# Substitutions in a minibinder against a T9SS type A sorting domain-containing protein

The target is a T9SS type A sorting domain-containing protein from an Ignavibacteriota bacterium, possibly just one domain of it.

Target sequence: MYVFIKFCISNKSTNLRKKSGKREKANVKLIVYDILGREVATLVNEKQRHGNYEVKFDARNITSGIYFYKISSGSYTEVKKMILLK

Starting minibinder: MSRRARLLERAREALRKRKGIEIRVGDDLFKFTPRRDEKDGRYYYEVKLIDINDPKNAIPARLTEELAEQAIKMILRFLPDIKEEDFKVR

All structures and effects described here come from computational predictions of the interface, not from measurements.

## Methionine 74 to isoleucine

What happens when the binder's methionine 74 changes to isoleucine?

Predicted affinity increases, and this mutant replaces the starting design as the incumbent, the best design so far. Met74, in the binder's second helix, lies against the target's loop residues Leu36 and Gly37. Isoleucine keeps both and also reaches Phe68 on a target strand, so its branched shape may fit better between loop and strand. Contact with the target's Ile35 passes from the binder's Ala71 to Ile75.

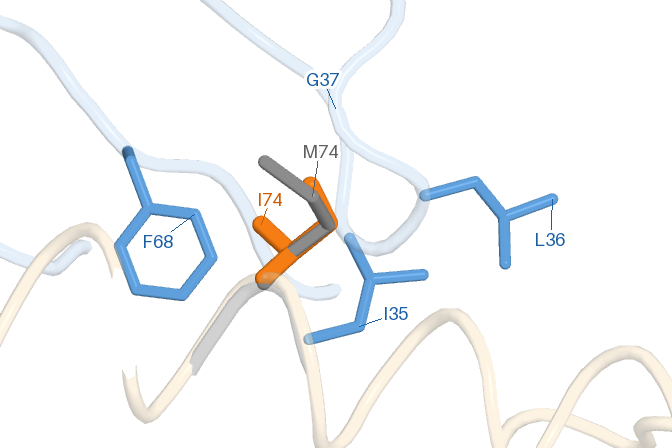
Methionine 74 to isoleucine, with the old side chain in gray, the new one in orange and target residues Ile35, Leu36, Gly37 and Phe68 in blue. Here and below, any dashes link polar atoms that lie close in one sampled model; the text follows the consensus of the predictions, so the two can differ.

## Alanine 71 to leucine

How does changing alanine 71 to leucine affect the new incumbent?

Predicted affinity decreases sharply, and the substitution is dropped. Ala71, on the same helix, only grazes the target's Ile35 and Leu36, and with leucine there the complex cannot be modelled reliably. The helix probably sits too close to this loop to admit a larger side chain.

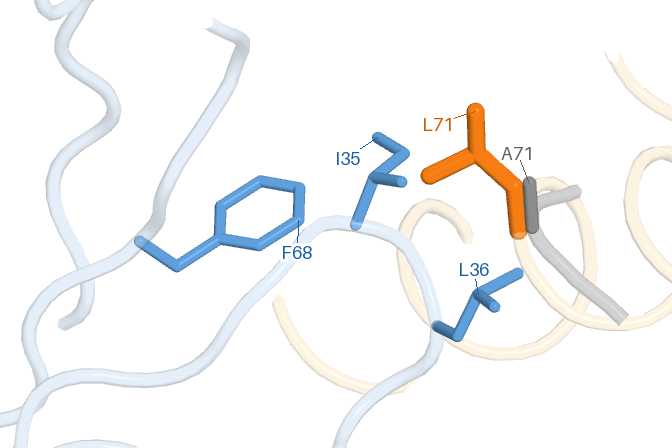
Alanine 71 to leucine, laid onto the incumbent's pose beside target Ile35, Leu36 and Phe68.

## Leucine 67 to phenylalanine

What follows from changing leucine 67 to phenylalanine?

Predicted affinity is essentially unchanged, so the incumbent stays. Either side chain rests against the target's Leu36 from the second helix. The ring finds no new partner, which suggests that extra nonpolar surface has little to offer here.

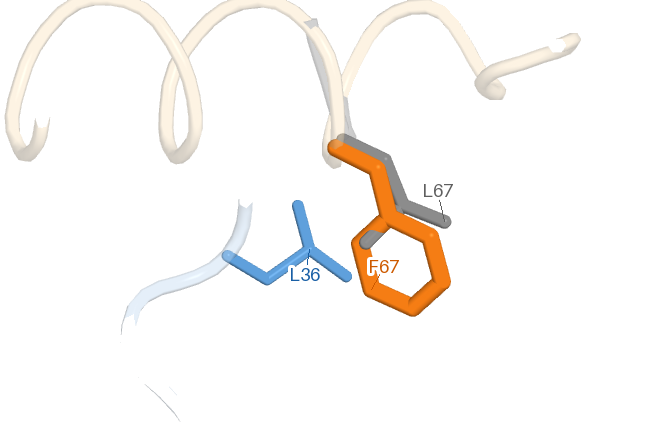
Leucine 67 to phenylalanine, next to target Leu36.

## Phenylalanine 30 to tryptophan, leucine 79 to tryptophan

What is the effect of changing both phenylalanine 30 and leucine 79 to tryptophan?

The pair brings a large decrease in predicted affinity and is discarded. Phe30, on the binder's second strand, touches the target's Phe68 and Lys81, whereas Trp30 touches Ile66 and Phe68. In the loop after the second helix, Trp79 makes fuller contact with the target's Phe68 and Val79 than leucine does. Meanwhile the binder's Val25 loses target Lys81, and its Ile75 loses target Ile35. Two bulky rings around Phe68 may crowd the interface, though neither can be blamed individually.

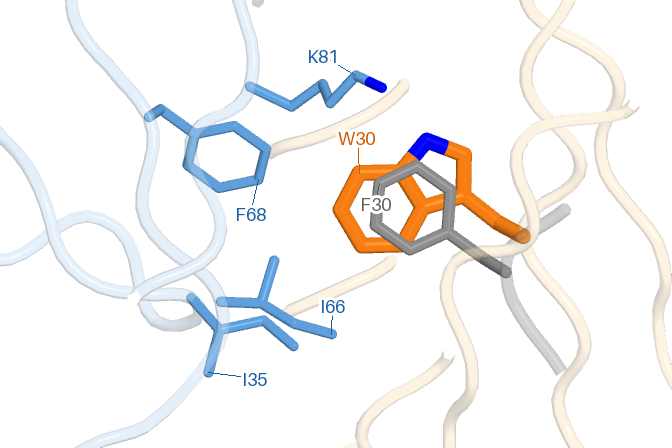
Phenylalanine 30 to tryptophan, with target Ile35, Ile66, Phe68 and Lys81.

## Alanine 61 to leucine, glutamine 70 to arginine

How does the binder fare with alanine 61 changed to leucine and glutamine 70 to arginine?

Predicted affinity increases, and both substitutions enter the incumbent. Ala61, on the fourth strand, has no lasting contact with the target, but leucine reaches its Gly65 and Ile66. In the second helix, Arg70 leans on the target's Leu36 as glutamine does. The binder's Ala71 takes Ile35 back from Ile75, and Leu79 settles against target Phe68. Leucine's longer nonpolar reach is a plausible cause, but arginine may contribute too.

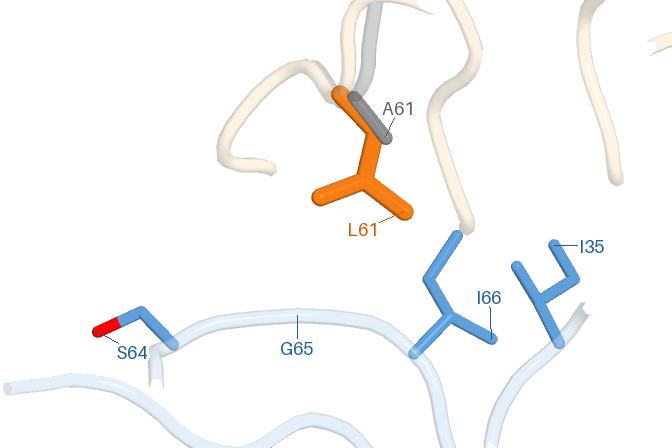
Alanine 61 to leucine, among target Ile35, Ser64, Gly65 and Ile66.

## Phenylalanine 30 to methionine, leucine 61 to alanine

What if phenylalanine 30 changes to methionine while leucine 61 returns to alanine?

Predicted affinity falls steeply, leaving the incumbent in place. Met30 still touches the target's Phe68 and Lys81, but Ala61 gives up Gly65 and Ile66. A new hydrogen bond from the binder's Arg70 to the backbone of target Leu36 does not compensate, nor does Ile75 reaching target Phe68. The cost could come from the shorter side chain at 61, the missing ring at 30, or both.

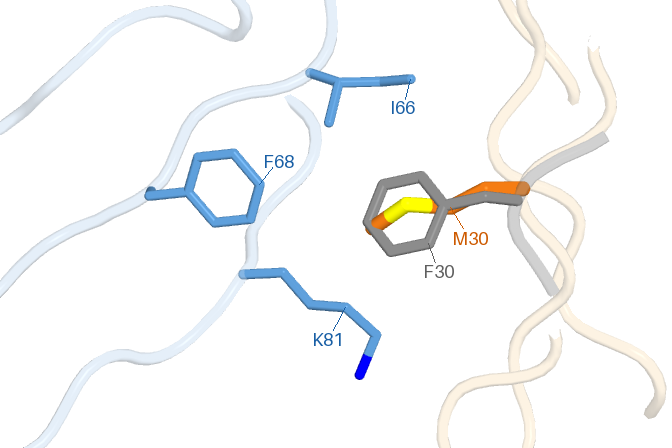
Phenylalanine 30 to methionine, facing target Ile66, Phe68 and Lys81.

## Lysine 48 to leucine, leucine 79 to alanine

What comes of changing lysine 48 to leucine together with leucine 79 to alanine?

A large decrease in predicted affinity rules this mutant out, and no dependable binding arrangement emerges. In the incumbent, Lys48 on the third strand only brushes the target's Ile66, while Leu79 rests on Phe68. Alanine is probably too short to cover that ring, although removing the lysine could also matter.

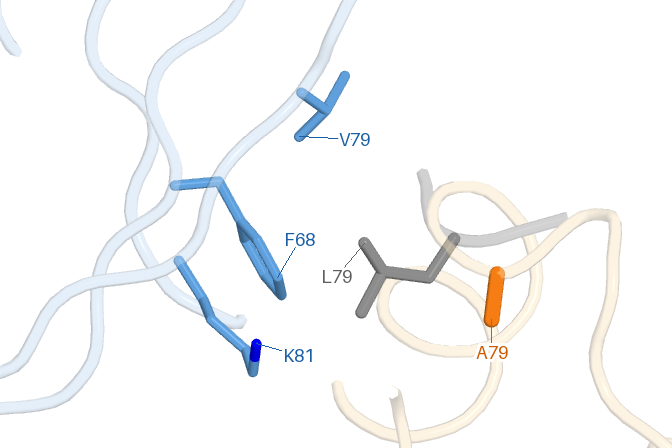
Leucine 79 to alanine, laid onto the incumbent's pose near target Phe68, Val79 and Lys81.

## Leucine 67 to phenylalanine, phenylalanine 78 to glycine

How does leucine 67 to phenylalanine combine with phenylalanine 78 to glycine?

Predicted affinity decreases greatly, and neither is kept. The mutant has no trustworthy placement on the target. Since Phe67 alone made little difference in an earlier incumbent, glycine is the likelier cause. It removes a ring that sits against the target's Tyr33, Phe68 and Val79, and its flexibility may also loosen the second helix.

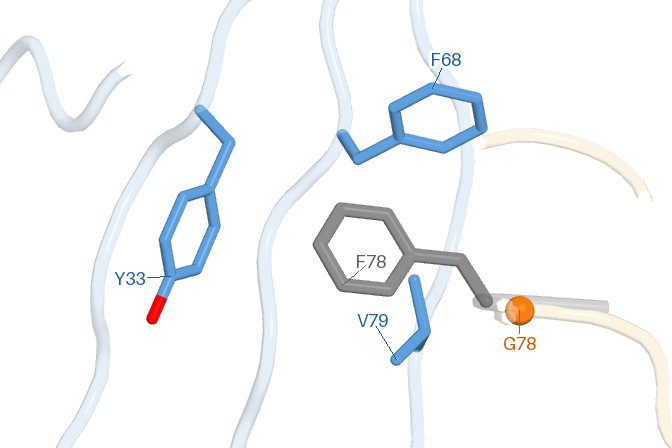
Phenylalanine 78 to glycine, laid onto the incumbent's pose with target Tyr33, Phe68 and Val79.

## Phenylalanine 30 to isoleucine

What does phenylalanine 30 to isoleucine do on its own?

Predicted affinity drops sharply, so Phe30 stays. Isoleucine loses the contacts with the target's Phe68 and Lys81 and only skims Ile66. Being nonpolar is evidently not enough here: a short, branched side chain seems unable to replace a flat ring reaching to Phe68.

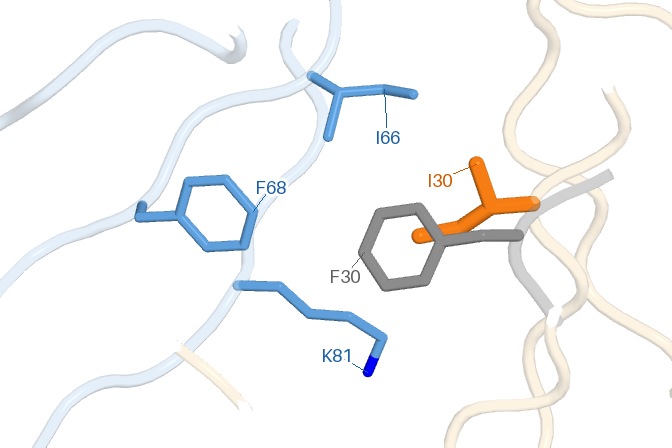
Phenylalanine 30 to isoleucine, alongside target Ile66, Phe68 and Lys81.

## Valine 25 to alanine

What results from changing valine 25 to alanine?

There is no appreciable change in predicted affinity, and the incumbent keeps valine. From the binder's first strand, alanine still touches the target's Lys81, and the binder's Leu79 now meets that lysine too. Valine's extra methyl groups appear dispensable.

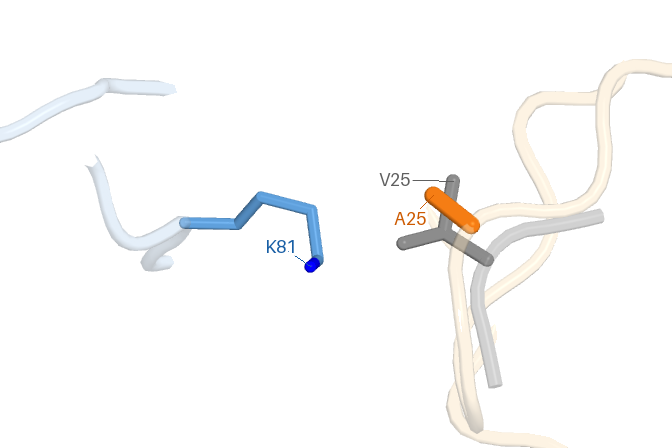
Valine 25 to alanine, beside target Lys81.

## Isoleucine 74 to threonine

How does the interface respond to changing isoleucine 74 to threonine?

Predicted affinity holds about level, so Ile74 remains. Threonine keeps the contacts with the target's Leu36, Gly37 and Phe68, adds Ile35, and hydrogen bonds to the backbone of Ile35, Leu36 and Gly37. The binder's Arg70 also bonds to the Leu36 backbone, and Ile75 replaces Ala71 against Ile35. Threonine is branched like isoleucine, and its hydrogen bonds may simply repay the cost of taking a hydroxyl out of water.

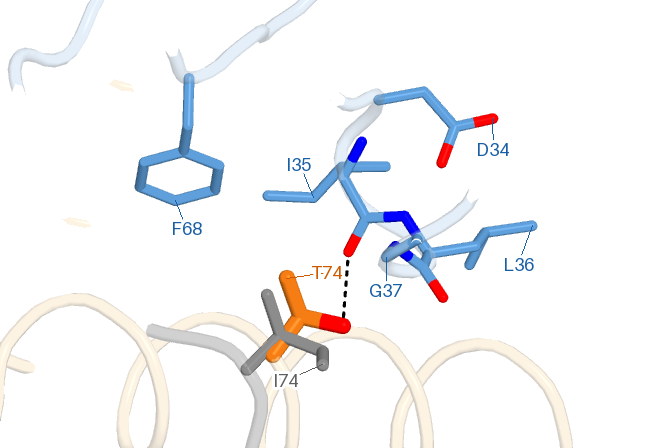
Isoleucine 74 to threonine, with target Asp34, Ile35, Leu36, Gly37 and Phe68.

## Leucine 49 to lysine, isoleucine 74 to alanine

What happens with leucine 49 changed to lysine and isoleucine 74 to alanine?

The mutant shows a large decrease in predicted affinity and is set aside. On the third strand, Lys49 retains leucine's contacts with the target's Ile66, Lys81 and Ile83, but brings a positive charge to a largely nonpolar patch beside another lysine. Ala74 loses target Phe68 and only grazes the loop from Ile35 to Gly37. The binder's Arg70 also comes near the like charge of target Arg38. Any of these could outweigh the contacts that the binder's Ile75 and Leu79 gain with Ile35 and Lys81, respectively.

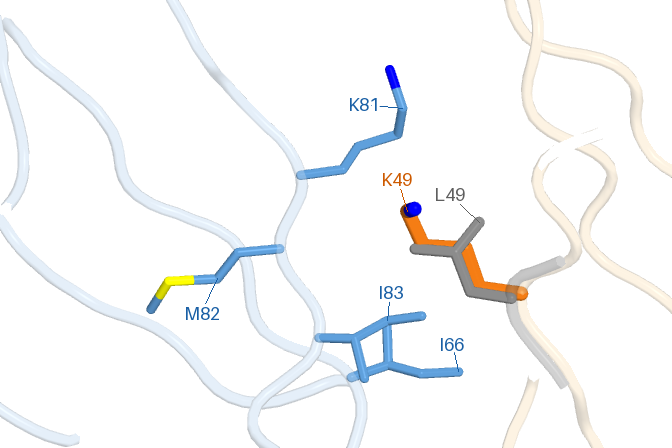
Leucine 49 to lysine, near target Ile66, Lys81, Met82 and Ile83.

## Alanine 71 to methionine, phenylalanine 78 to tyrosine

What is the result of pairing alanine 71 to methionine with phenylalanine 78 to tyrosine?

Predicted affinity decreases steeply, and the incumbent stands. The mutant's position on the target is too uncertain to show contacts. Ala71 sits against the target's Ile35, and methionine may overfill that space, as leucine seemed to. Tyrosine adds a hydroxyl to the ring facing target Tyr33, Phe68 and Val79, but its own effect cannot be separated.

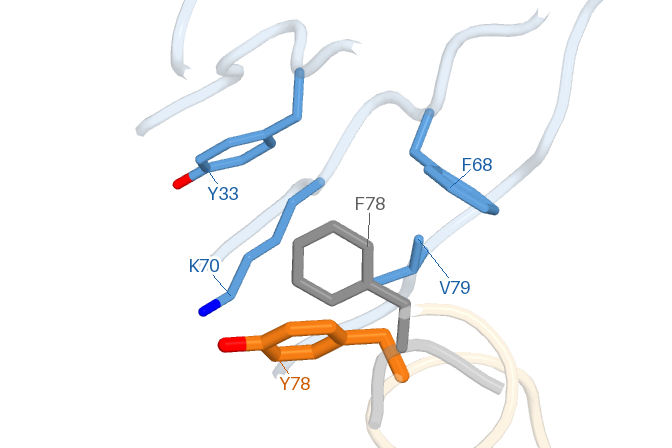
Phenylalanine 78 to tyrosine, laid onto the incumbent's pose with target Tyr33, Phe68, Lys70 and Val79.

## Leucine 67 to glutamate, leucine 79 to phenylalanine

Where does changing leucine 67 to glutamate and leucine 79 to phenylalanine lead?

It leads to an increase in predicted affinity, and both are carried forward in a new incumbent. Glu67 still touches the target's Leu36 despite its charge. Phe79 extends leucine's contact with target Phe68 to Val79 and Lys81, although the binder's Leu61 loses target Gly65 and Ile66. The ring's broader coverage is an attractive explanation, but neither substitution is tested alone.

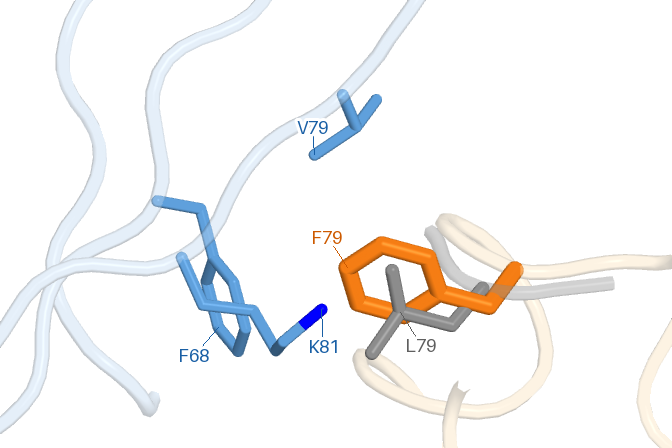
Leucine 79 to phenylalanine, facing target Phe68, Val79 and Lys81.

## Phenylalanine 30 to arginine

What does changing phenylalanine 30 to arginine do to this incumbent?

Predicted affinity decreases drastically, and Phe30 is retained. No credible complex is modelled for the mutant. Arginine would replace the ring against the target's Phe68 and put a positive charge beside Lys81, and both effects are likely to be unfavorable.

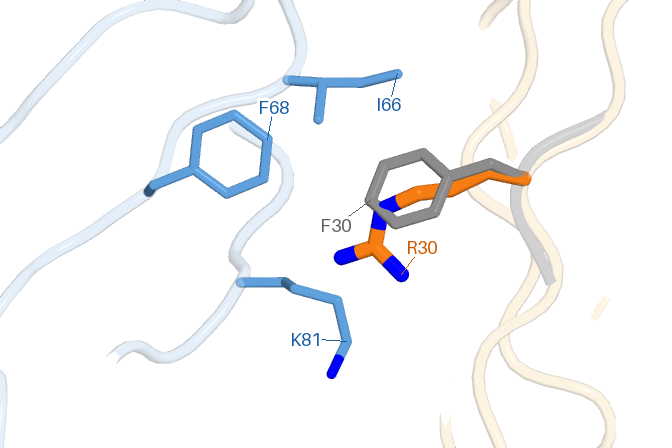
Phenylalanine 30 to arginine, laid onto the incumbent's pose by target Ile66, Phe68 and Lys81.

## Glutamate 9 to alanine, phenylalanine 30 to tyrosine

How do glutamate 9 to alanine and phenylalanine 30 to tyrosine act together?

Predicted affinity stays much the same, and neither is adopted. Position 9, in the first helix, has no regular target contact in either form. Tyr30 keeps the target's Phe68, while both it and the binder's Phe79 lose Lys81, and Leu61 regains target Gly65 and Ile66. Preserving a six-membered ring against Phe68 seems to matter more than touching Lys81.

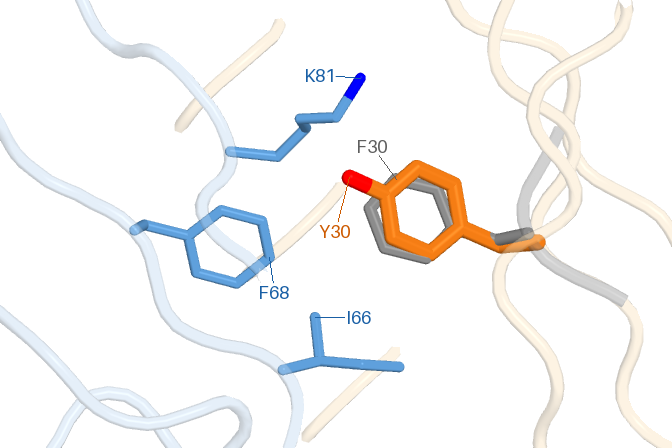
Phenylalanine 30 to tyrosine, with target Ile66, Phe68 and Lys81.

## Lysine 48 to phenylalanine, leucine 49 to tyrosine

What follows when lysine 48 changes to phenylalanine and leucine 49 to tyrosine?

Predicted affinity decreases, so the incumbent is unchanged. Like lysine, Phe48 only brushes the target's Ile66, and Tyr49 meets Ile66, Lys81 and Ile83 just as leucine does. The contacts do not explain the loss.

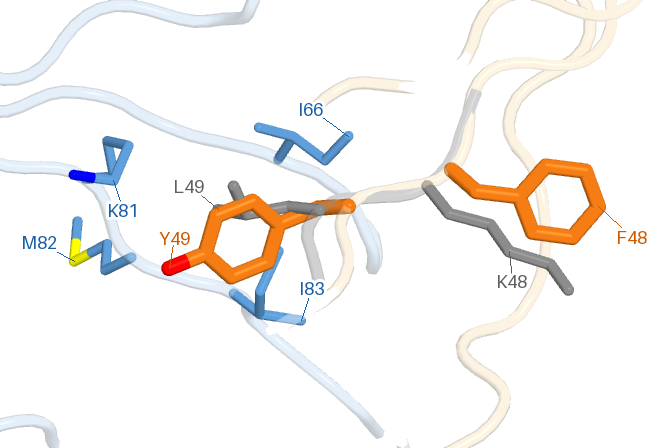
Leucine 49 to tyrosine and lysine 48 to phenylalanine, near target Ile66, Lys81, Met82 and Ile83.

## The best design and what the target wants

The best design is the last incumbent: MSRRARLLERAREALRKRKGIEIRVGDDLFKFTPRRDEKDGRYYYEVKLIDINDPKNAIPLRLTEEEAERAIKIILRFFPDIKEEDFKVR

It carries alanine 61 to leucine, leucine 67 to glutamate, glutamine 70 to arginine, methionine 74 to isoleucine and leucine 79 to phenylalanine. Its predicted affinity is far higher than the starting design's, and its interface is modelled with confidence.

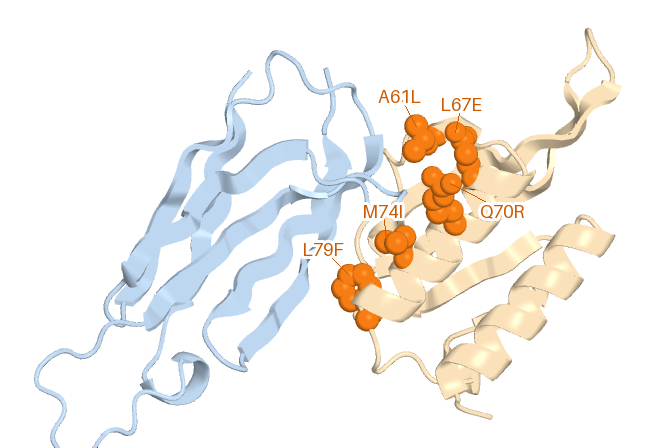
The whole final complex, with the target in pale blue, the binder in pale orange and side chains that differ from the start as orange spheres.

The predictions favor surrounding the target's Phe68 with nonpolar side chains: phenylalanines at binder positions 30, 78 and 79, and isoleucine at 74. Tyrosine appears acceptable at 30, as does threonine at 74, where it can bond to the target's loop backbone. The support for 78 and 79 comes from paired substitutions and is less direct.

Along the target's loop from Ile35 to Gly37, the predictions favor a small residue at binder position 71, while 67 accepts varied side chains against Leu36. Arg70 also touches Leu36, and Leu61 ends up against Ile35. On the target's strands, the binder's Leu49 covers Ile66, Lys81 and Ile83, and valine or alanine at 25 meets Lys81. The binder's Asp28 forms a salt bridge with Lys81 and its Ile59 touches target Leu85, though neither is varied.

The clearest things to avoid are extra bulk at 71 and isoleucine or arginine at 30. With less certainty, the predictions also disfavor cutting 61, 74, 78 or 79 down to alanine or glycine, placing tryptophan at both 30 and 79, and putting lysine or tyrosine at 49.